Student: A lone tryptophan marks this site on cytochrome c oxidase assembly factor 4 homolog, from Papilionoidea.

The target is: MTIKPREKVETDDDPVESMLKKAGCLDLHYKVQECINTTKDWRKCQTEVNNFKDCITKHKQEMTQLKS

The starting nanobody is: EVQLLESGGGLVQAGDSLRLSCAASGRTDSIIYMGWFRQAPGKEREFVAAIVDLIDFMYYADSVKGRFTISRDNAKNTVYLQMNSLKPEDTAIYYCAADGGFSITGLLKEGGYDYWGQGTQVTVSS

Folding the sequences together gives this model.
Amino acid sequence: MTIKPREKVETDDDPVESMLKKAGCLDLHYKVQECINTTKDWRKCQTEVNNFKDCITKHKQEMTQLKS
Amino acid sequence: EVQLLESGGGLVQAGDSLRLSCAASGRTDSIIYMGWFRQAPGKEREFVAAIVDLIDFMYYADSVKGRFTISRDNAKNTVYLQMNSLKPEDTAIYYCAADGGFSITGLLKEGGYDYWGQGTQVTVSS
């Protein structure tokens, strides 16, 4: 499944999206989102959630807010 | 259906601390993430902080990073905003928000939240 562009593209500077993109976890985030939107119950989406959590954990450096 | 109630606002002096609370009730097991926004008179509502407990992720606006801490009490369905080193610029109505979708890329936007509290006033005098 591929992510379709939305009409609201004026917000391309979202720093959380940038963090997920740099970590390579953005597609996994959308898979969780799609599952929860479909089932209305995050407990039914454990495979997707675990895959996303694993990705974030492996790429912790990219998931940290910018340090000064 | 989720109801949110903020508390802990008040009048303090610059440099003081306050802790805001947001109690969630109703179908709280459907909440995926919660956040805080604020609105000063004559300004747009702006993002302050958010927490996605499921993945242990917190994010802060640059203006409050290092001074404010968002946390959650899992047993109470309550989210807190610990506000330290308060400045007059922090004066605003603070709103708690929550959502049942997994829109982590929408955390910083009002449109990313379906449920809102009525707000609590924080006033910081110089």

How do they meet?

Tutor: Every structure and outcome here is a computed prediction about the interface, not a measurement. Numbering runs sequentially along each chain. The binder's CDR1 and CDR2 loops meet that tryptophan, Trp42, while CDR3 lies against target His29 and its neighbors. Each step modifies the incumbent, the best design so far.

Student: Suppose the binder takes aspartate 29 to glutamate, tyrosine 59 to leucine, isoleucine 104 to tyrosine and threonine 105 to glycine. What happens?

Tutor: Predicted binding decreases sharply, with no reliable pose. All four originals touch the target, including Asp29's salt bridge to target Arg43, so blame cannot be assigned.

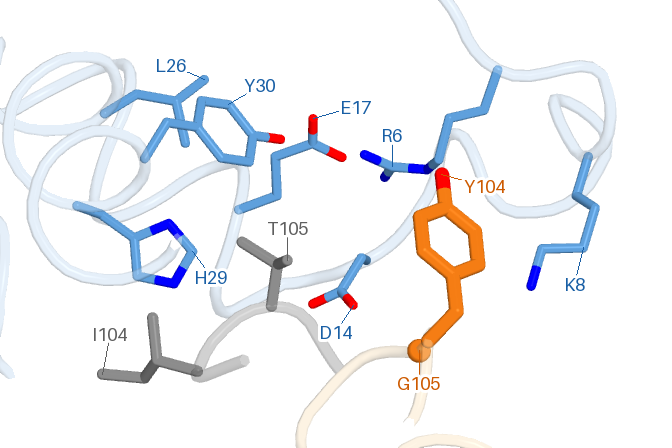
Isoleucine 104 to tyrosine and threonine 105 to glycine, overlaid on the earlier pose near target Glu17 and His29, with old side chains gray, new orange and target blue. Each close-up shows one of several predicted models, with close polar atoms joined by dashes; the text follows the consensus of the predictions, so the two can differ.

Student: How would binding shift with leucine 54 to lysine?

Tutor: It would probably not shift, so the model's incumbent stays. Lysine loses target Val49 but keeps Trp42, perhaps through its hydrocarbon stem.

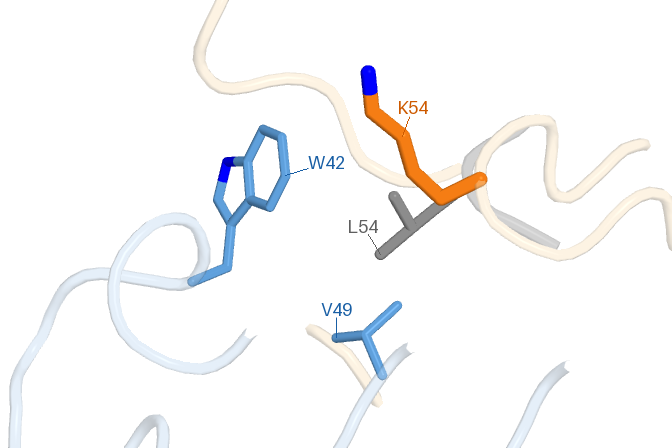
Leucine 54 to lysine, near target Trp42 and Val49.

Student: Is serine 103 to aspartate predicted to strengthen or weaken binding?

Tutor: Predicted to strengthen it, and it is kept. Both residues only graze target His29 and Gln33, and binder Phe102 loses a backbone hydrogen bond to His29, so the contacts don't explain the gain.

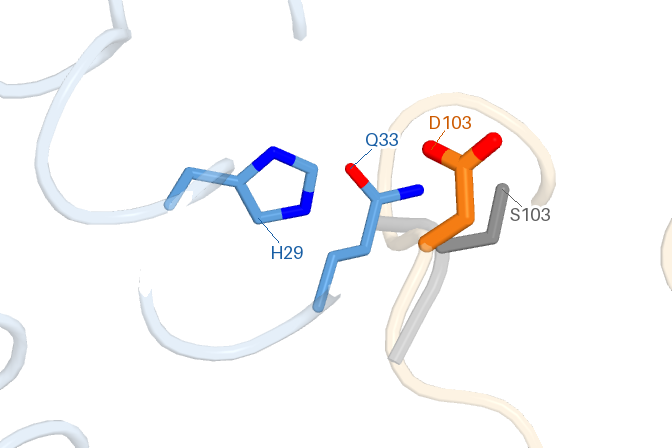
Serine 103 to aspartate, near target His29 and Gln33.

Student: With phenylalanine 57 to tyrosine, tyrosine 59 to asparagine and threonine 105 to tyrosine, does binding go down?

Tutor: Yes, predicted binding drops steeply, and the pose becomes uncertain. Both original aromatics cover target Met19, and Thr105 meets target Glu17. Greater polarity may suit the methionine patch poorly, though no substitution is isolated.

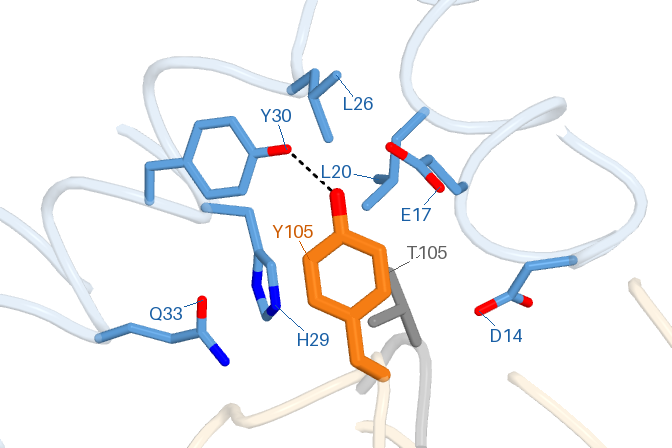
Threonine 105 to tyrosine, near target Glu17 and His29.

Student: What happens with leucine 54 to lysine, now that binder Asp103 is present?

Tutor: Predicted binding decreases. Either residue touches target Trp42, but binder Phe102 trades packing against target His29 for a hydrogen bond there and contact with Val49. The effect seems to depend on context.

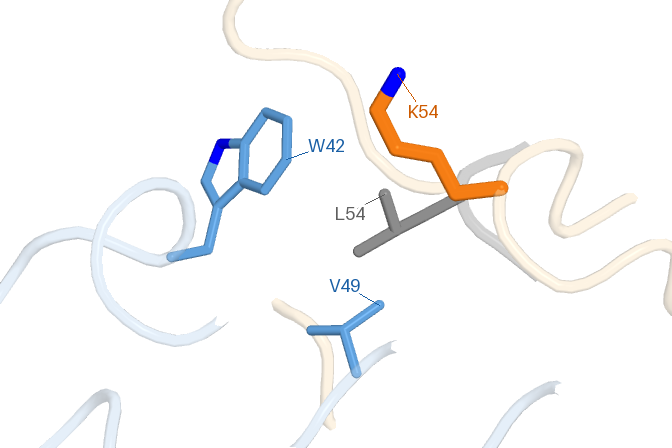
Leucine 54 to lysine, beside target Trp42 and Val49.

Student: How would methionine 58 to glycine shift binding?

Tutor: It is expected to weaken. Only a glancing contact with target Gln65 disappears, so glycine may instead act by loosening CDR2.

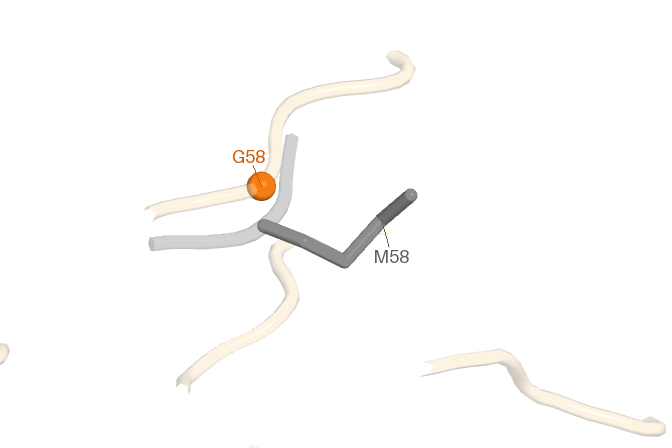
Methionine 58 to glycine, with no target residue close enough to draw.

Student: Do leucine 54 to lysine, glycine 100 to valine, glycine 106 to arginine and leucine 107 to methionine strengthen or weaken binding?

Tutor: They are predicted to strengthen it, and all four carry forward. Binder Leu108 gains target Val16, while Arg106 lands near target Lys8, a like charge. The other substituted positions keep similar contacts. Replacing glycines might steady CDR3, but credit belongs to the group.

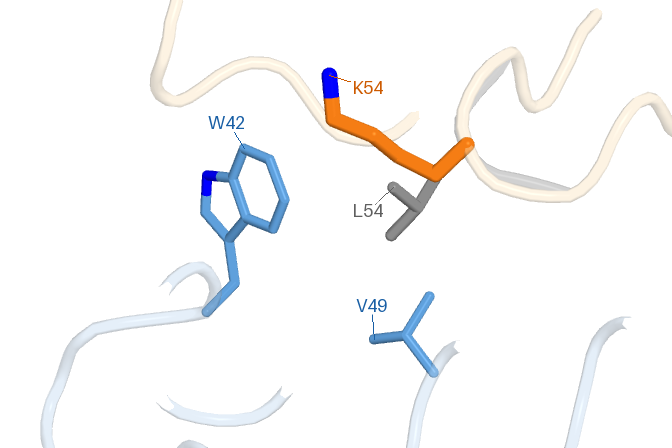
Leucine 54 to lysine, with target Trp42 and Val49.

Student: Does binding fall with aspartate 29 to asparagine, phenylalanine 57 to leucine and isoleucine 104 to lysine?

Tutor: Yes, the predicted drop is large, with no trustworthy pose. Asparagine lacks the charge that pairs with target Arg43, leucine offers less surface to target Met19 and Met63, and lysine brings charge toward target Leu20 and Phe52. Any could contribute.

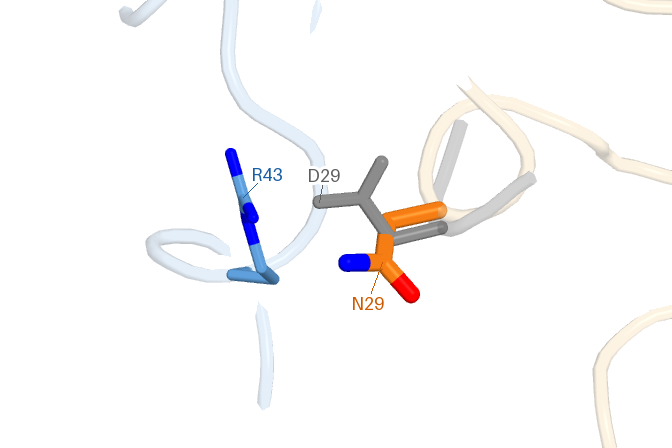
Aspartate 29 to asparagine, overlaid on the earlier pose near target Arg43.

Student: What happens with lysine 109 to arginine?

Tutor: Predicted binding stays put, as does the incumbent. A salt bridge to target Asp12 gives way to one with Asp14, apparently an even trade.

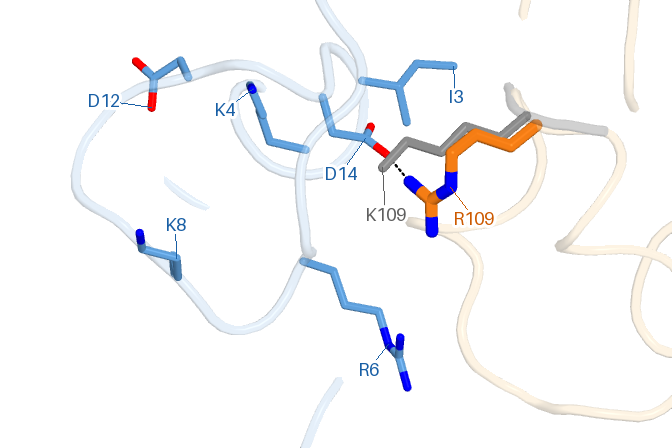
Lysine 109 to arginine, near target Asp12 and Asp14.

Student: How would binding respond to methionine 58 to threonine?

Tutor: No real shift is predicted, so methionine stays. Both brush target Gln65, and a new salt bridge from binder Asp56 to target Lys53 brings no evident benefit.

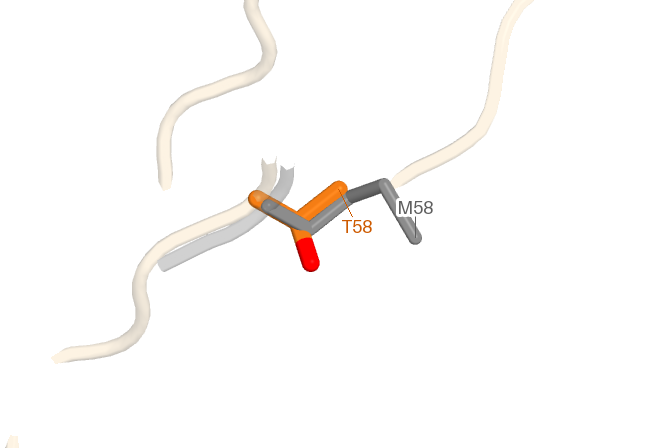
Methionine 58 to threonine, with no target residue within drawing range.

Student: Does isoleucine 55 to tryptophan strengthen or weaken binding?

Tutor: It is predicted to weaken it. Tryptophan keeps target Phe52 and Lys53 and adds Val49, but binder Asp29, Ile32 and Lys54 all lose contacts with target Trp42. The bulky ring seems to displace the binder.

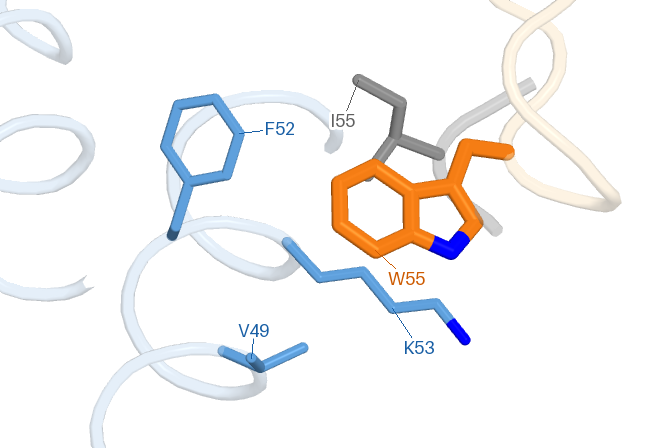
Isoleucine 55 to tryptophan near target Val49, Phe52 and Lys53, with the old binder overlaid on the new pose.

Student: With serine 30 to glutamate, isoleucine 55 to glutamine, aspartate 103 to isoleucine and threonine 105 to asparagine, does binding go down?

Tutor: Yes, modelled binding plunges, leaving no dependable pose. Losing isoleucine's hydrophobic contact with target Phe52 is one plausible cause among several.

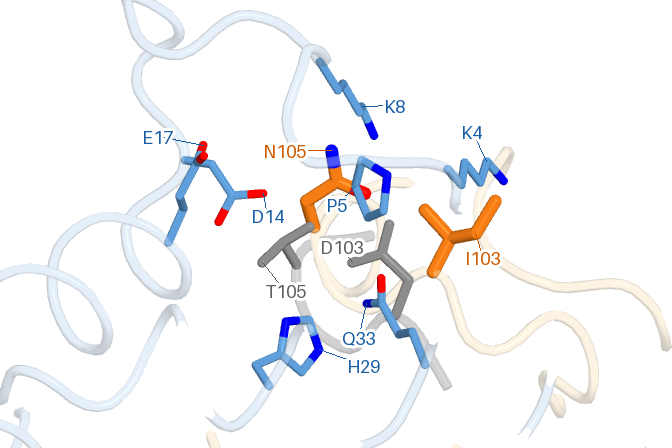
Threonine 105 to asparagine and aspartate 103 to isoleucine, overlaid on the earlier pose near target Glu17, His29 and Gln33.

Student: What follows from isoleucine 32 to leucine, aspartate 103 to glycine and threonine 105 to glutamate?

Tutor: Predicted binding decreases greatly, and placement is unreliable. Binder Thr105 rests against target Glu17, so glutamate there might be repelled, though the other substitutions may matter too.

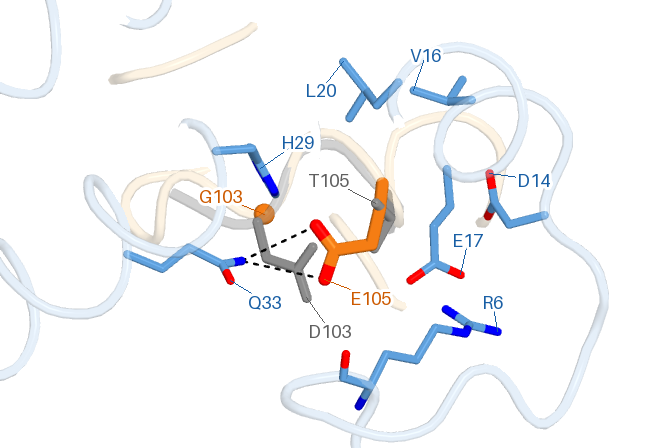
Threonine 105 to glutamate and aspartate 103 to glycine, near target Glu17, His29 and Gln33.

Student: How would binding shift with isoleucine 55 to aspartate, aspartate 103 to threonine, arginine 106 to leucine and methionine 107 to valine?

Tutor: It is expected to weaken severely, with no convincing pose. A carboxylate plausibly fits poorly where isoleucine meets target Phe52, but it is not tested alone.

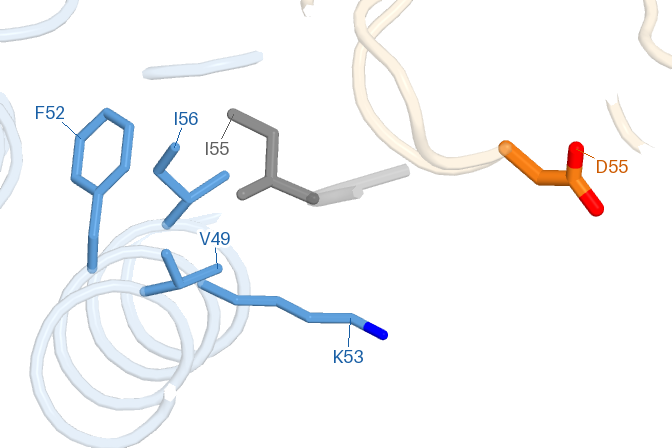
Isoleucine 55 to aspartate, overlaid on the earlier pose near target Phe52 and Lys53.

Student: Do isoleucine 32 to leucine, glycine 101 to asparagine and glycine 112 to valine strengthen or weaken binding?

Tutor: They are predicted to strengthen it, making a new incumbent. Leu32 keeps target Trp42 and adds Ile36, Asn101 skims target Gln33, and Val112 makes no lasting contact. Binder Phe102 regains its hydrogen bond to target His29. Fuller packing may help, though the contributions cannot be separated.

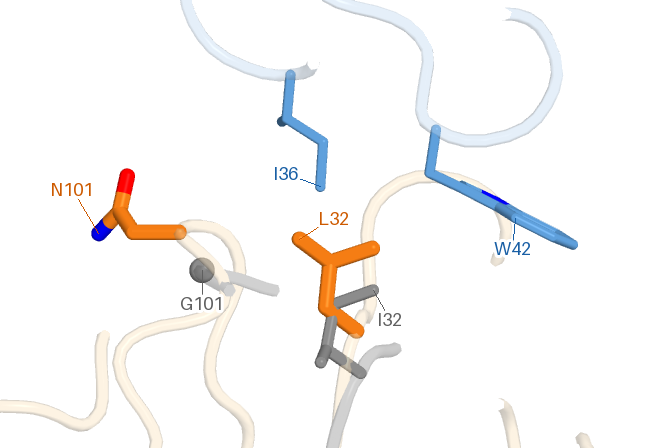
Isoleucine 32 to leucine and glycine 101 to asparagine, with target Ile36 and Trp42.

Student: Does lysine 54 to tyrosine lower binding?

Tutor: Yes, predicted binding drops. Tyrosine touches target Val49 instead of Trp42, apparently a poor exchange for this large ring.

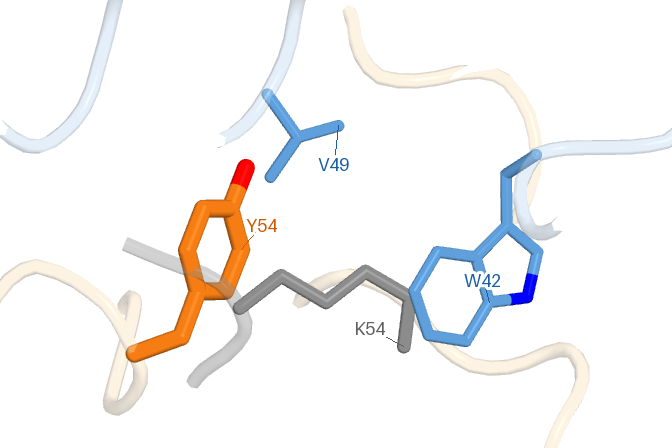
Lysine 54 to tyrosine, near target Trp42 and Val49.

Student: What does lysine 109 to arginine do in this incumbent?

Tutor: Predicted binding increases, and arginine is kept. Here lysine hardly reaches target Asp12, so arginine's salt bridge to target Asp14 is an addition rather than a swap, which may explain the different result.

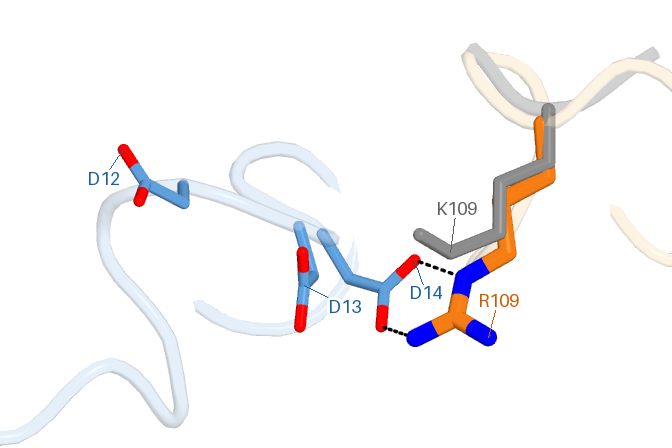
Lysine 109 to arginine, beside target Asp12, Asp13 and Asp14.

Student: How would binding shift with aspartate 29 to glutamate, methionine 58 to phenylalanine, tyrosine 59 to arginine and threonine 105 to isoleucine?

Tutor: In the model it weakens greatly. Glu29 loses the salt bridge to target Arg43 and the hydrogen bond to Trp42. Arg59 only grazes target Pro15, Val16 and Met19, and nearby framework hydrogen bonds vanish. Ile105 gains target Tyr30, but both edges of the interface appear to loosen.

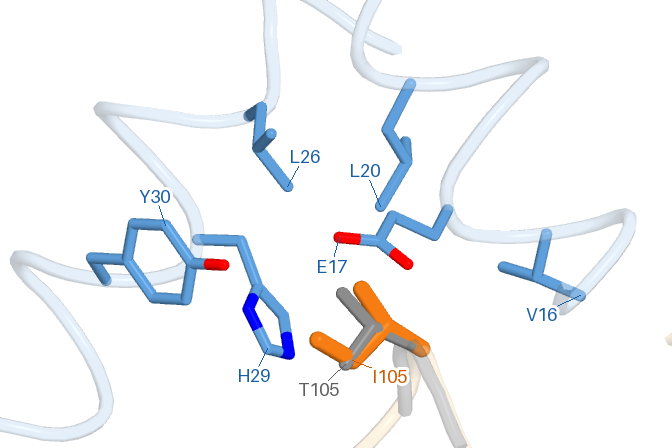
Threonine 105 to isoleucine, near target Glu17, His29 and Tyr30.

Student: Does lysine 54 to serine strengthen or weaken binding?

Tutor: Neither; predicted binding stays about the same, and lysine remains. Serine gives up target Trp42 and just brushes Val49 and Lys53. That contact thus seems dispensable here, suggesting that tyrosine's problem is bulk.

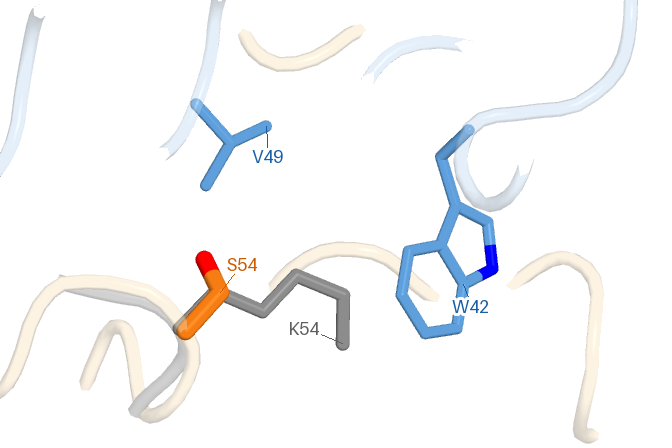
Lysine 54 to serine, near target Trp42 and Val49.

Student: Which design is best overall?

Tutor: The incumbent from step 17, predicted to bind far better than the start. It carries Leu32, Lys54, Val100, Asn101, Asp103, Arg106, Met107, Arg109 and Val112.

Its sequence is: EVQLLESGGGLVQAGDSLRLSCAASGRTDSILYMGWFRQAPGKEREFVAAIVDKIDFMYYADSVKGRFTISRDNAKNTVYLQMNSLKPEDTAIYYCAADVNFDITRMLREGVYDYWGQGTQVTVSS

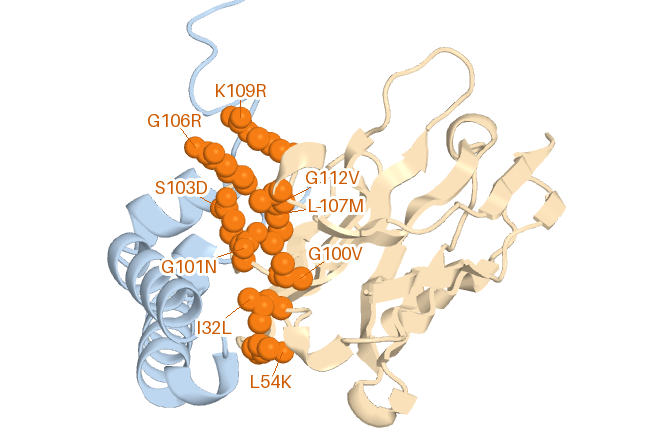
The final complex, with the target pale blue, the binder pale orange and side chains that differ from the start as orange spheres.

Student: What does this target want from a binder?

Tutor: The predictions favor a hydrophobic center, with binder Phe102, Ile104 and Ile55 around target Phe52 and the CDR3 backbone hydrogen-bonding to target His29 and Gln33. Aromatic binder Phe57 and Tyr59 cover target Val16 and Met19, and aliphatic Leu32 meets target Ile36 and Trp42. At the edges, they favor paired charges: binder Asp29 with target Arg43, and binder Arg109 with target Asp14.

They disfavor large rings at binder positions 54 and 55, and glycine at 58. Combinations that put polar groups on the hydrophobic patches, or replace binder Asp29 or Thr105, fare far worse, although those results never isolate a single substitution.